Client: The target is a DUF1292 domain-containing protein from Bacillales, with this sequence: MTEFQLGDAQPTTLLRDIYGAEVILTDEQEESVVYTLLAEFALASNNYAVLQSEELKKEDDVLIFRVLIEDGKMELETIEDDDEWDNMFDIYDEMAFAATETDNEA

The starting nanobody, numbered sequentially rather than by an antibody scheme, is: EVQLVESGGGVVQPGGSLRLSCAASGFDVNLFWMAWYRQAAGIERELIASILSASIIYYVDSVKGRFTISRDNSENTMYLQMNSLRAEDTGLYYCARRSGRGRGPDYWGQGTLVTVSS

The predicted pose of the binder on its target:
Amino acid sequence: MTEFQLGDAQPTTLLRDIYGAEVILTDEQEESVVYTLLAEFALASNNYAVLQSEELKKEDDVLIFRVLIEDGKMELETIEDDDEWDNMFDIYDEMAFAATETDNEA
Amino acid sequence: EVQLVESGGGVVQPGGSLRLSCAASGFDVNLFWMAWYRQAAGIERELIASILSASIIYYVDSVKGRFTISRDNSENTMYLQMNSLRAEDTGLYYCARRSGRGRGPDYWGQGTLVTVSS
């Protein structure tokens, strides 16, 4: 099992270039939820995105997904492996902490 | 308070069908990442299906094509339609709400028993 560090991740803009700062997910009953795109990064041949709805924000929570590109379409895929999920979440936490320190120094 | 209550389990013959329900309270099912897990005797709980949106739905390979996860937002209820049931599908089925920050779900139901036997 390989664990990755923040320095192994490359920031990306795959979803942001197509959708901007927000991603809208619609359920089969045509109800939509808006997610803020908090981060995107590439690591070990995979692309990841971090999303947060207002409800998740109230609970100080986020969701992390793999991003797939097939035939020019972007799809979000569940990270089913708990070790991969924990590692990606740790990387996101480090990114968020670093961004906070930059804001404070400005 | 968050509560999840499963129902719909029972005894069914191989090849049969069952529909499990997960009634939620304290939150809206369409706003969170919801999942079904199952636990056979002597085995850890296994994620078998999850849903966040119409385009973000996961199934473990062993149930793909046979099980369908869905939600009824007006009843605040998640479902698992199980078709073509097999003996290896026997176990306790749990609904859960998955947390992004924790390991696995932050809330679980009590479980409903599914027995597939001839």

How does it sit on the target?

Consultant: All the structures and binding outcomes here are computer predictions, not measurements. The binder's Trp33, Leu52 and Ile56 cover a hydrophobic patch that includes target Leu25, Leu63 and Phe65, while binder Ala54 pairs its backbone with that of target Thr26. In CDR1, Leu31 and Phe32 lean against the target helix carrying Glu55. The CDR3 arginines form salt bridges with target Glu59, Asp60, Asp82 and Asp86.

Client: What happens with Phe32Asn in CDR1 and Ser53Thr in CDR2?

Consultant: This candidate is computed to be strongly unfavorable. Phe32 lies against target Glu55, Leu56 and Glu59, and Ser53 against target Leu25. Trading a broad ring for a small amide may remove useful packing, but no reliable binding arrangement emerges, and the two effects cannot be separated.

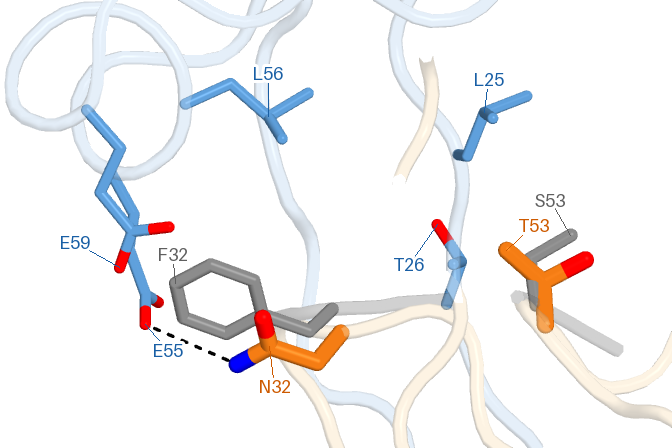
Phe32Asn and Ser53Thr, with old side chains gray and new ones orange, beside target Leu25, Glu55, Leu56 and Glu59 in blue. Only one of the repeated predictions is pictured each time, with dashes for its possible hydrogen bonds; the discussion ignores those that don't recur across predictions.

Client: And Arg98Phe, in CDR3?

Consultant: It too is computed to be strongly unfavorable. Arg98 forms a salt bridge with target Asp82, which an uncharged ring cannot supply. Either the lost charge or the ring's shape could matter, since the new complex is too uncertain to interpret.

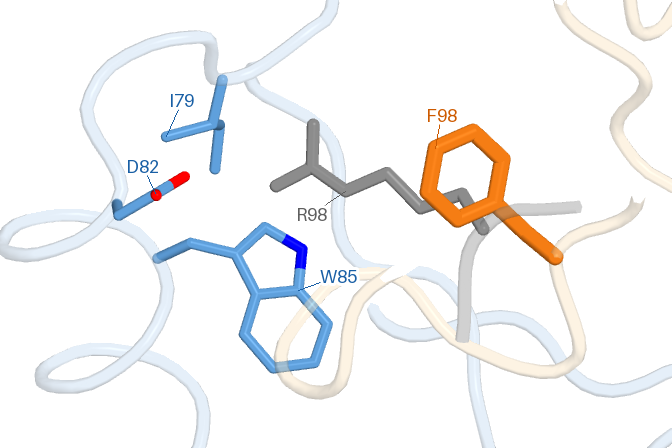
Arg98Phe beside target Ile79, Asp82 and Trp85.

Client: How does Ser53Leu fare?

Consultant: The substitution is computed to be unfavorable. Leucine keeps serine's contact with target Leu25 and adds Asp27, but the backbone hydrogen bond between binder Ala54 and target Thr26 disappears, as does binder Ile56's contact with Leu25. Extra bulk probably pushes CDR2 away from the target strand.

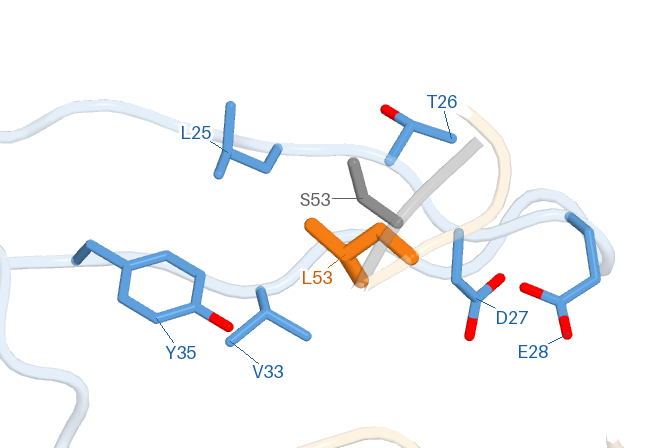
Ser53Leu among target Leu25, Thr26, Asp27 and Val33.

Client: What about Leu31Phe in CDR1?

Consultant: That is computed to be unfavorable. The ring touches the same target residues as leucine, Val33 and Glu55, while neighboring binder Asn30 loses its hydrogen bond to target Glu31. The larger side chain seems to disturb the loop without finding a new partner.

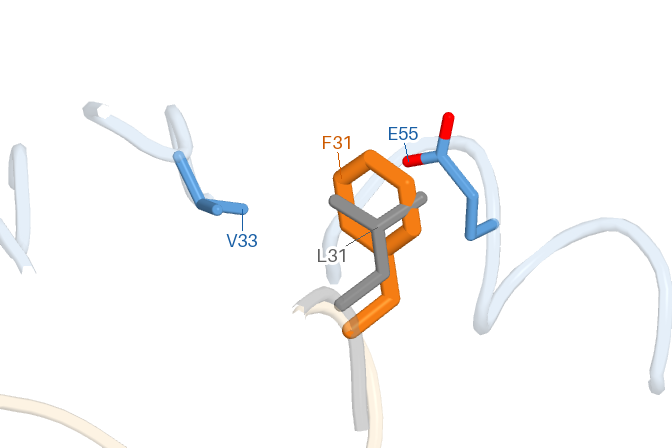
Leu31Phe next to target Val33 and Glu55.

Client: Suppose CDR2 takes Ile51Leu and Ser53Thr together.

Consultant: The pair is computed to be unfavorable. Position 51 loses a glancing contact with target Glu28, and position 53 shifts from target Leu25 to Val33. As with Ser53Leu, the backbone bond to target Thr26 is lost. This suggests little spare room at 53, though Ile51Leu may contribute.

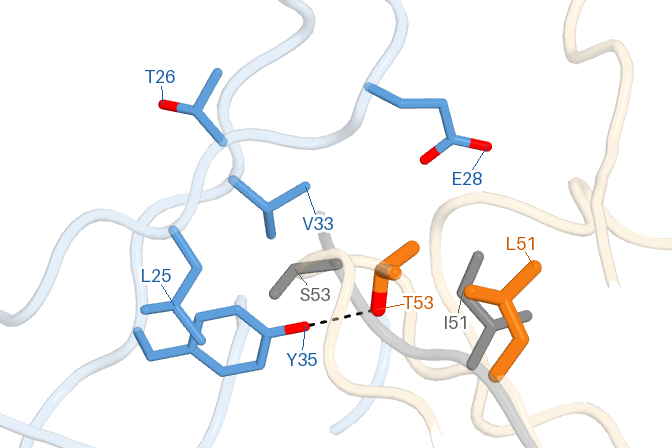
Ile51Leu and Ser53Thr with target Leu25, Thr26, Glu28 and Val33.

Client: What do Leu31Glu in CDR1 and Arg103Trp in CDR3 do?

Consultant: Together they are computed to be strongly unfavorable, with no dependable placement of the binder. Glutamate puts a negative charge where leucine meets target Val33 and Glu55, and tryptophan cannot keep arginine's salt bridge to target Asp86. Either could suit this acidic surface poorly.

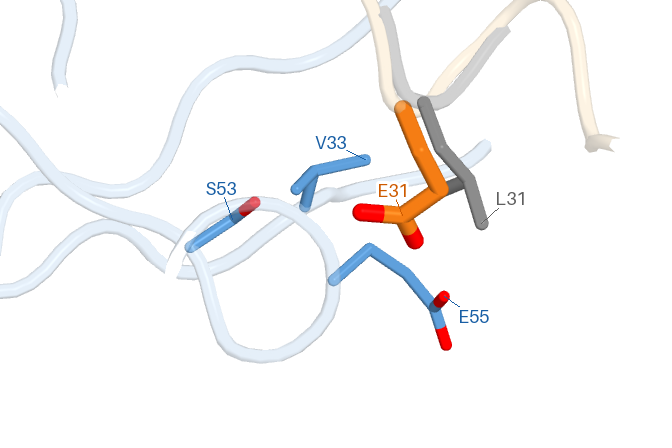
Leu31Glu near target Val33, Ser53 and Glu55.

Client: And Leu52Ile in CDR2 with Gly100Leu in CDR3?

Consultant: This candidate is computed to be neutral, so the parent sequence is still the starting design. Isoleucine keeps target Leu63 and Phe65 but exchanges Leu25 and Tyr35 for Thr78. Leu100 retains the backbone bond to target Asp61 and adds packing against Val62, Ile64, Trp85 and Phe89. A gain may be offsetting a loss, but neither substitution is seen alone.

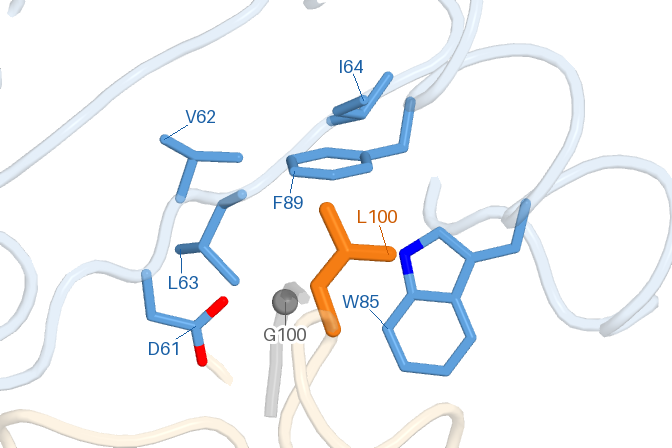
Gly100Leu with target Asp61, Val62, Ile64, Trp85 and Phe89.

Client: How about Trp33Phe in CDR1 with Ile56Val in CDR2?

Consultant: The combination is computed to be favorable and becomes the parent sequence. Tryptophan touches target Leu63 and Thr78, whereas phenylalanine also reaches Phe65 and Trp85. Valine keeps isoleucine's target partners, Leu25, Phe65 and Leu76, and binder framework residue Leu47 now meets target Glu80. Smaller hydrophobic side chains may let the surfaces settle together, although the credit belongs to the pair.

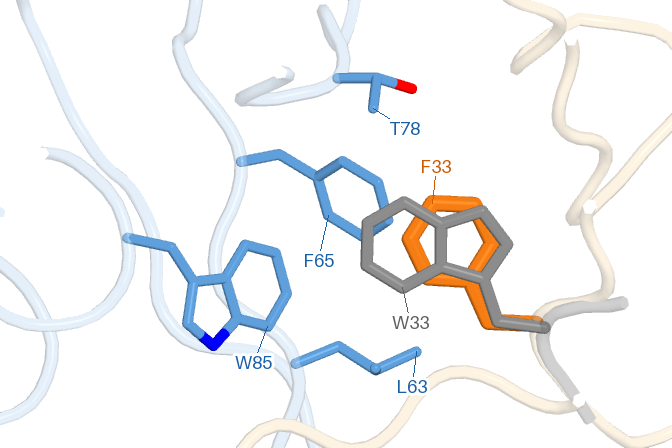
Trp33Phe among target Leu63, Phe65, Thr78 and Trp85.

Client: What does Asp28Pro do in CDR1?

Consultant: It is computed to be neutral and is not kept. Neither residue holds a lasting contact with the target, which probably explains why removing a charge and stiffening the backbone matter little here.

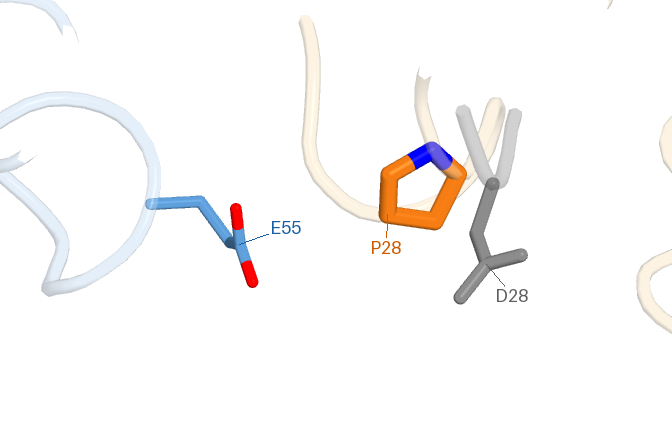
Asp28Pro with target Glu55.

Client: What of Phe32Leu combined with Leu52Met?

Consultant: That candidate is computed to be strongly unfavorable. Leu32 keeps target Leu56 but loses Glu55 and Glu59. Met52 keeps target Phe65 but loses Leu25, Tyr35 and Leu63. Backbone bonds to target Thr26 and Val62 also vanish. Both replacements are hydrophobic, so shape appears to matter at one or both sites.

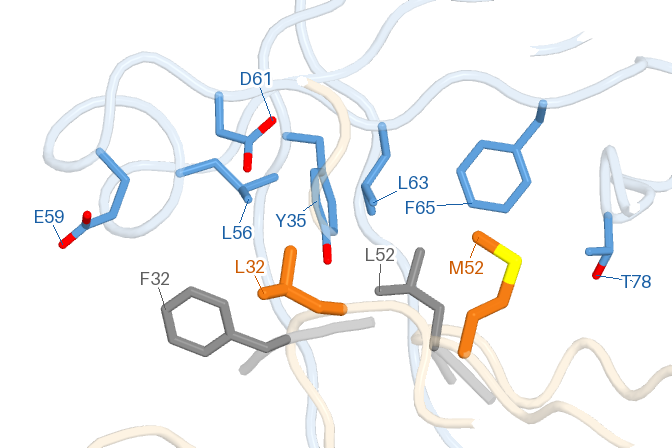
Phe32Leu and Leu52Met with target Tyr35, Leu56, Glu59, Leu63 and Phe65.

Client: And Phe33Tyr in CDR1?

Consultant: The change is computed to be neutral, and phenylalanine stays. Tyrosine still rests on target Leu63 and Phe65 and forms a hydrogen bond with Thr78, but loses Trp85. The polar gain may simply balance the lost packing.

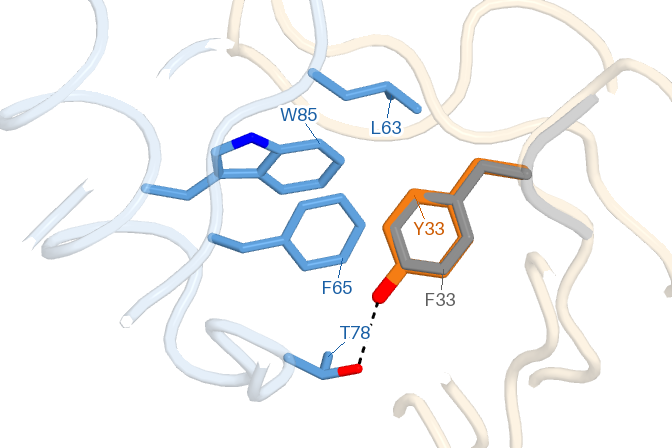
Phe33Tyr beside target Leu63, Phe65, Thr78 and Trp85.

Client: How does Arg101Ala in CDR3 compare?

Consultant: It is computed to be neutral and is not carried forward. Alanine gives up arginine's salt bridge and hydrogen bond to target Asp60, yet keeps the backbone bond to Asp61 and contact with Phe89. That salt bridge apparently contributes little overall.

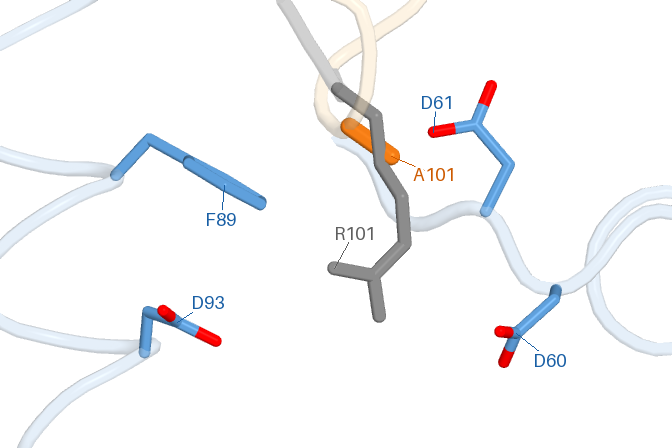
Arg101Ala near target Asp60, Asp61 and Phe89.

Client: What about its neighbor, Gly102Ser?

Consultant: This substitution is computed to be favorable and joins the parent sequence. Glycine only grazes target Trp85 and Asp86, and serine has no stable target contact, so direct contacts do not explain the result. However, binder Arg103 gains packing against target Phe89 and a salt bridge to Asp90, while binder Arg101 leaves Phe89. Serine is less flexible than glycine and may favor a better loop shape.

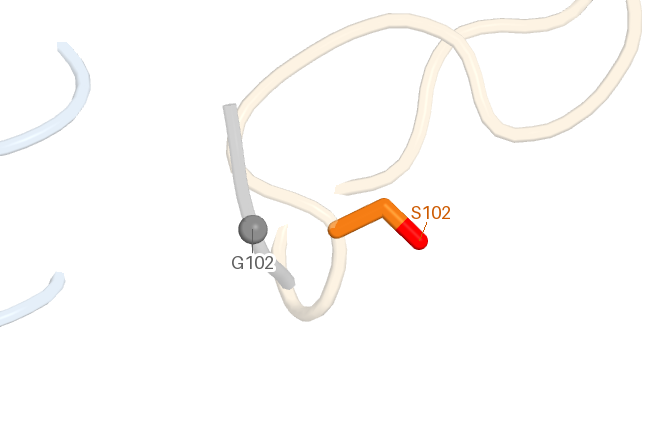
Gly102Ser, with no target residue close enough to be drawn.

Client: On that background, what does Arg101His do?

Consultant: It is computed to be unfavorable. Histidine keeps the hydrogen bonds to target Asp60 and Asp61, loses the salt bridge, and settles against target Phe89. Binder Arg103 loses both Phe89 and Asp90. Since alanine is tolerated in the earlier parent, the ring displacing Arg103 seems a likelier cause than the missing charge.

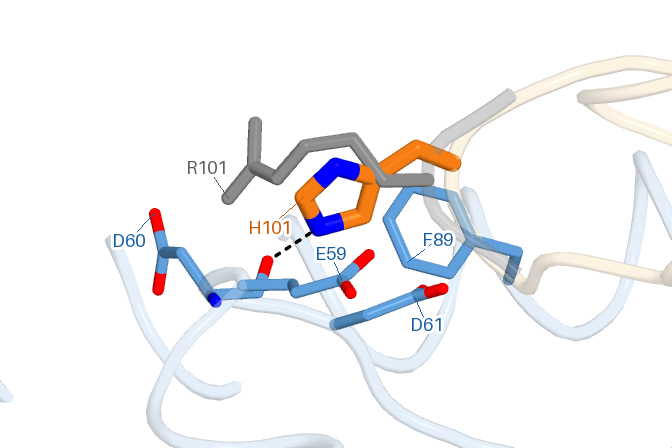
Arg101His beside target Asp60, Asp61 and Phe89.

Client: And Leu52Val, back in CDR2?

Consultant: Valine is computed to be unfavorable. Of leucine's target partners, Leu25, Tyr35, Leu63 and Phe65, it retains only Phe65, and binder Phe33 loses its own contact with that ring. Valine is probably too short to span the patch.

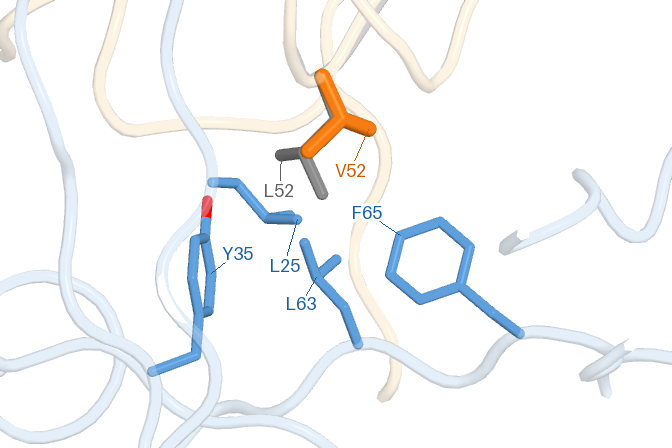
Leu52Val among target Leu25, Tyr35, Leu63 and Phe65.

Client: What follows from Tyr58Ser in CDR2 with Ser99Lys in CDR3?

Consultant: They are computed to be unfavorable together. Tyrosine's packing against target Thr78 and Glu80 gives way to a hydrogen bond with Glu80. Lys99 touches target Asp61 but loses serine's hydrogen bond and forms no salt bridge. Binder Phe33 also loses target Phe65 and Trp85. Either substitution could be responsible.

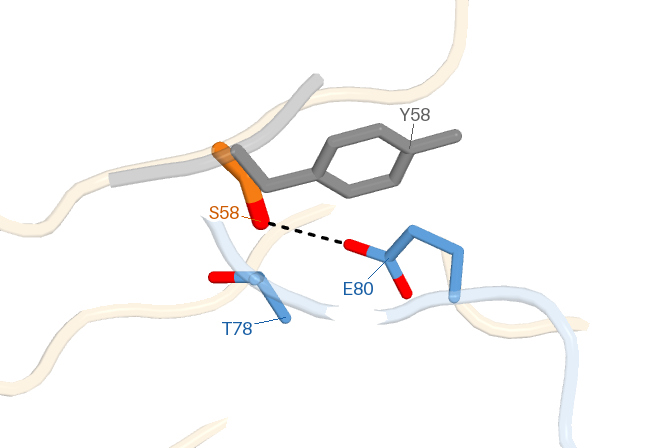
Tyr58Ser next to target Thr78 and Glu80.

Client: How does Arg101Thr fare?

Consultant: It is computed to be neutral, leaving the parent sequence unchanged. Threonine loses the salt bridge to target Asp60, preserves the existing hydrogen bonds, and adds one to target Asp61. A small polar residue appears to serve about as well as arginine.

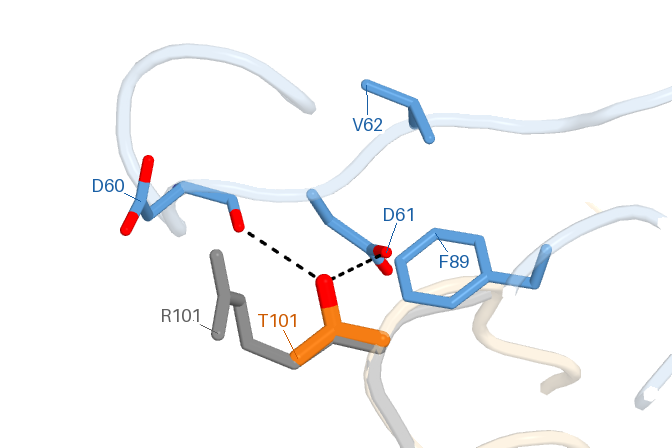
Arg101Thr with target Asp60, Asp61, Val62 and Phe89.

Client: Which design comes out best overall?

Consultant: The one carrying Trp33Phe, Ile56Val and Gly102Ser is computed to be far more favorable than the start, with a confidently predicted interface: EVQLVESGGGVVQPGGSLRLSCAASGFDVNLFFMAWYRQAAGIERELIASILSASVIYYVDSVKGRFTISRDNSENTMYLQMNSLRAEDTGLYYCARRSGRSRGPDYWGQGTLVTVSS

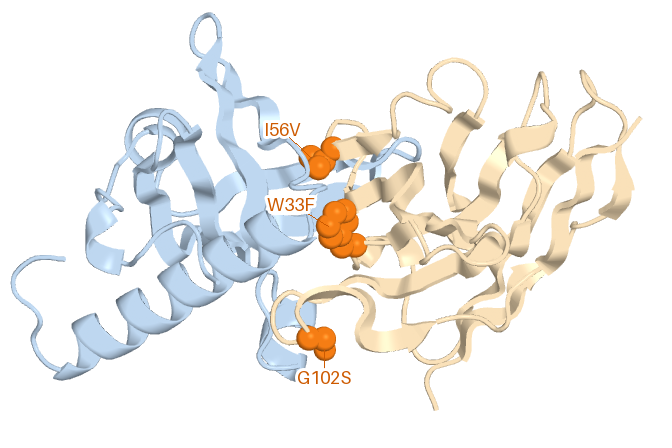
The final complex, with the target pale blue, the binder pale orange, and the side chains from Trp33Phe, Ile56Val and Gly102Ser as orange spheres.

Client: So what does this target want from a binder?

Consultant: The predictions favor closely fitted hydrophobic side chains over target Leu25, Leu63 and Phe65: leucine at binder position 52, and phenylalanine or tyrosine at 33 alongside valine at 56. They favor a small serine at 53, which seems to preserve the backbone pairing with target Thr26. The binder's Phe32 and Tyr58 rings look worth keeping, though that evidence comes from paired substitutions.

In CDR3, they favor serine at 102 and arginine at 98, although Arg98's salt bridge is absent from the final complex. Arg103 probably helps by facing the target's acidic helix, while position 101 tolerates small residues. The predictions argue against extra bulk at binder positions 31 and 53, a shorter side chain at 52, phenylalanine at 98 and histidine at 101.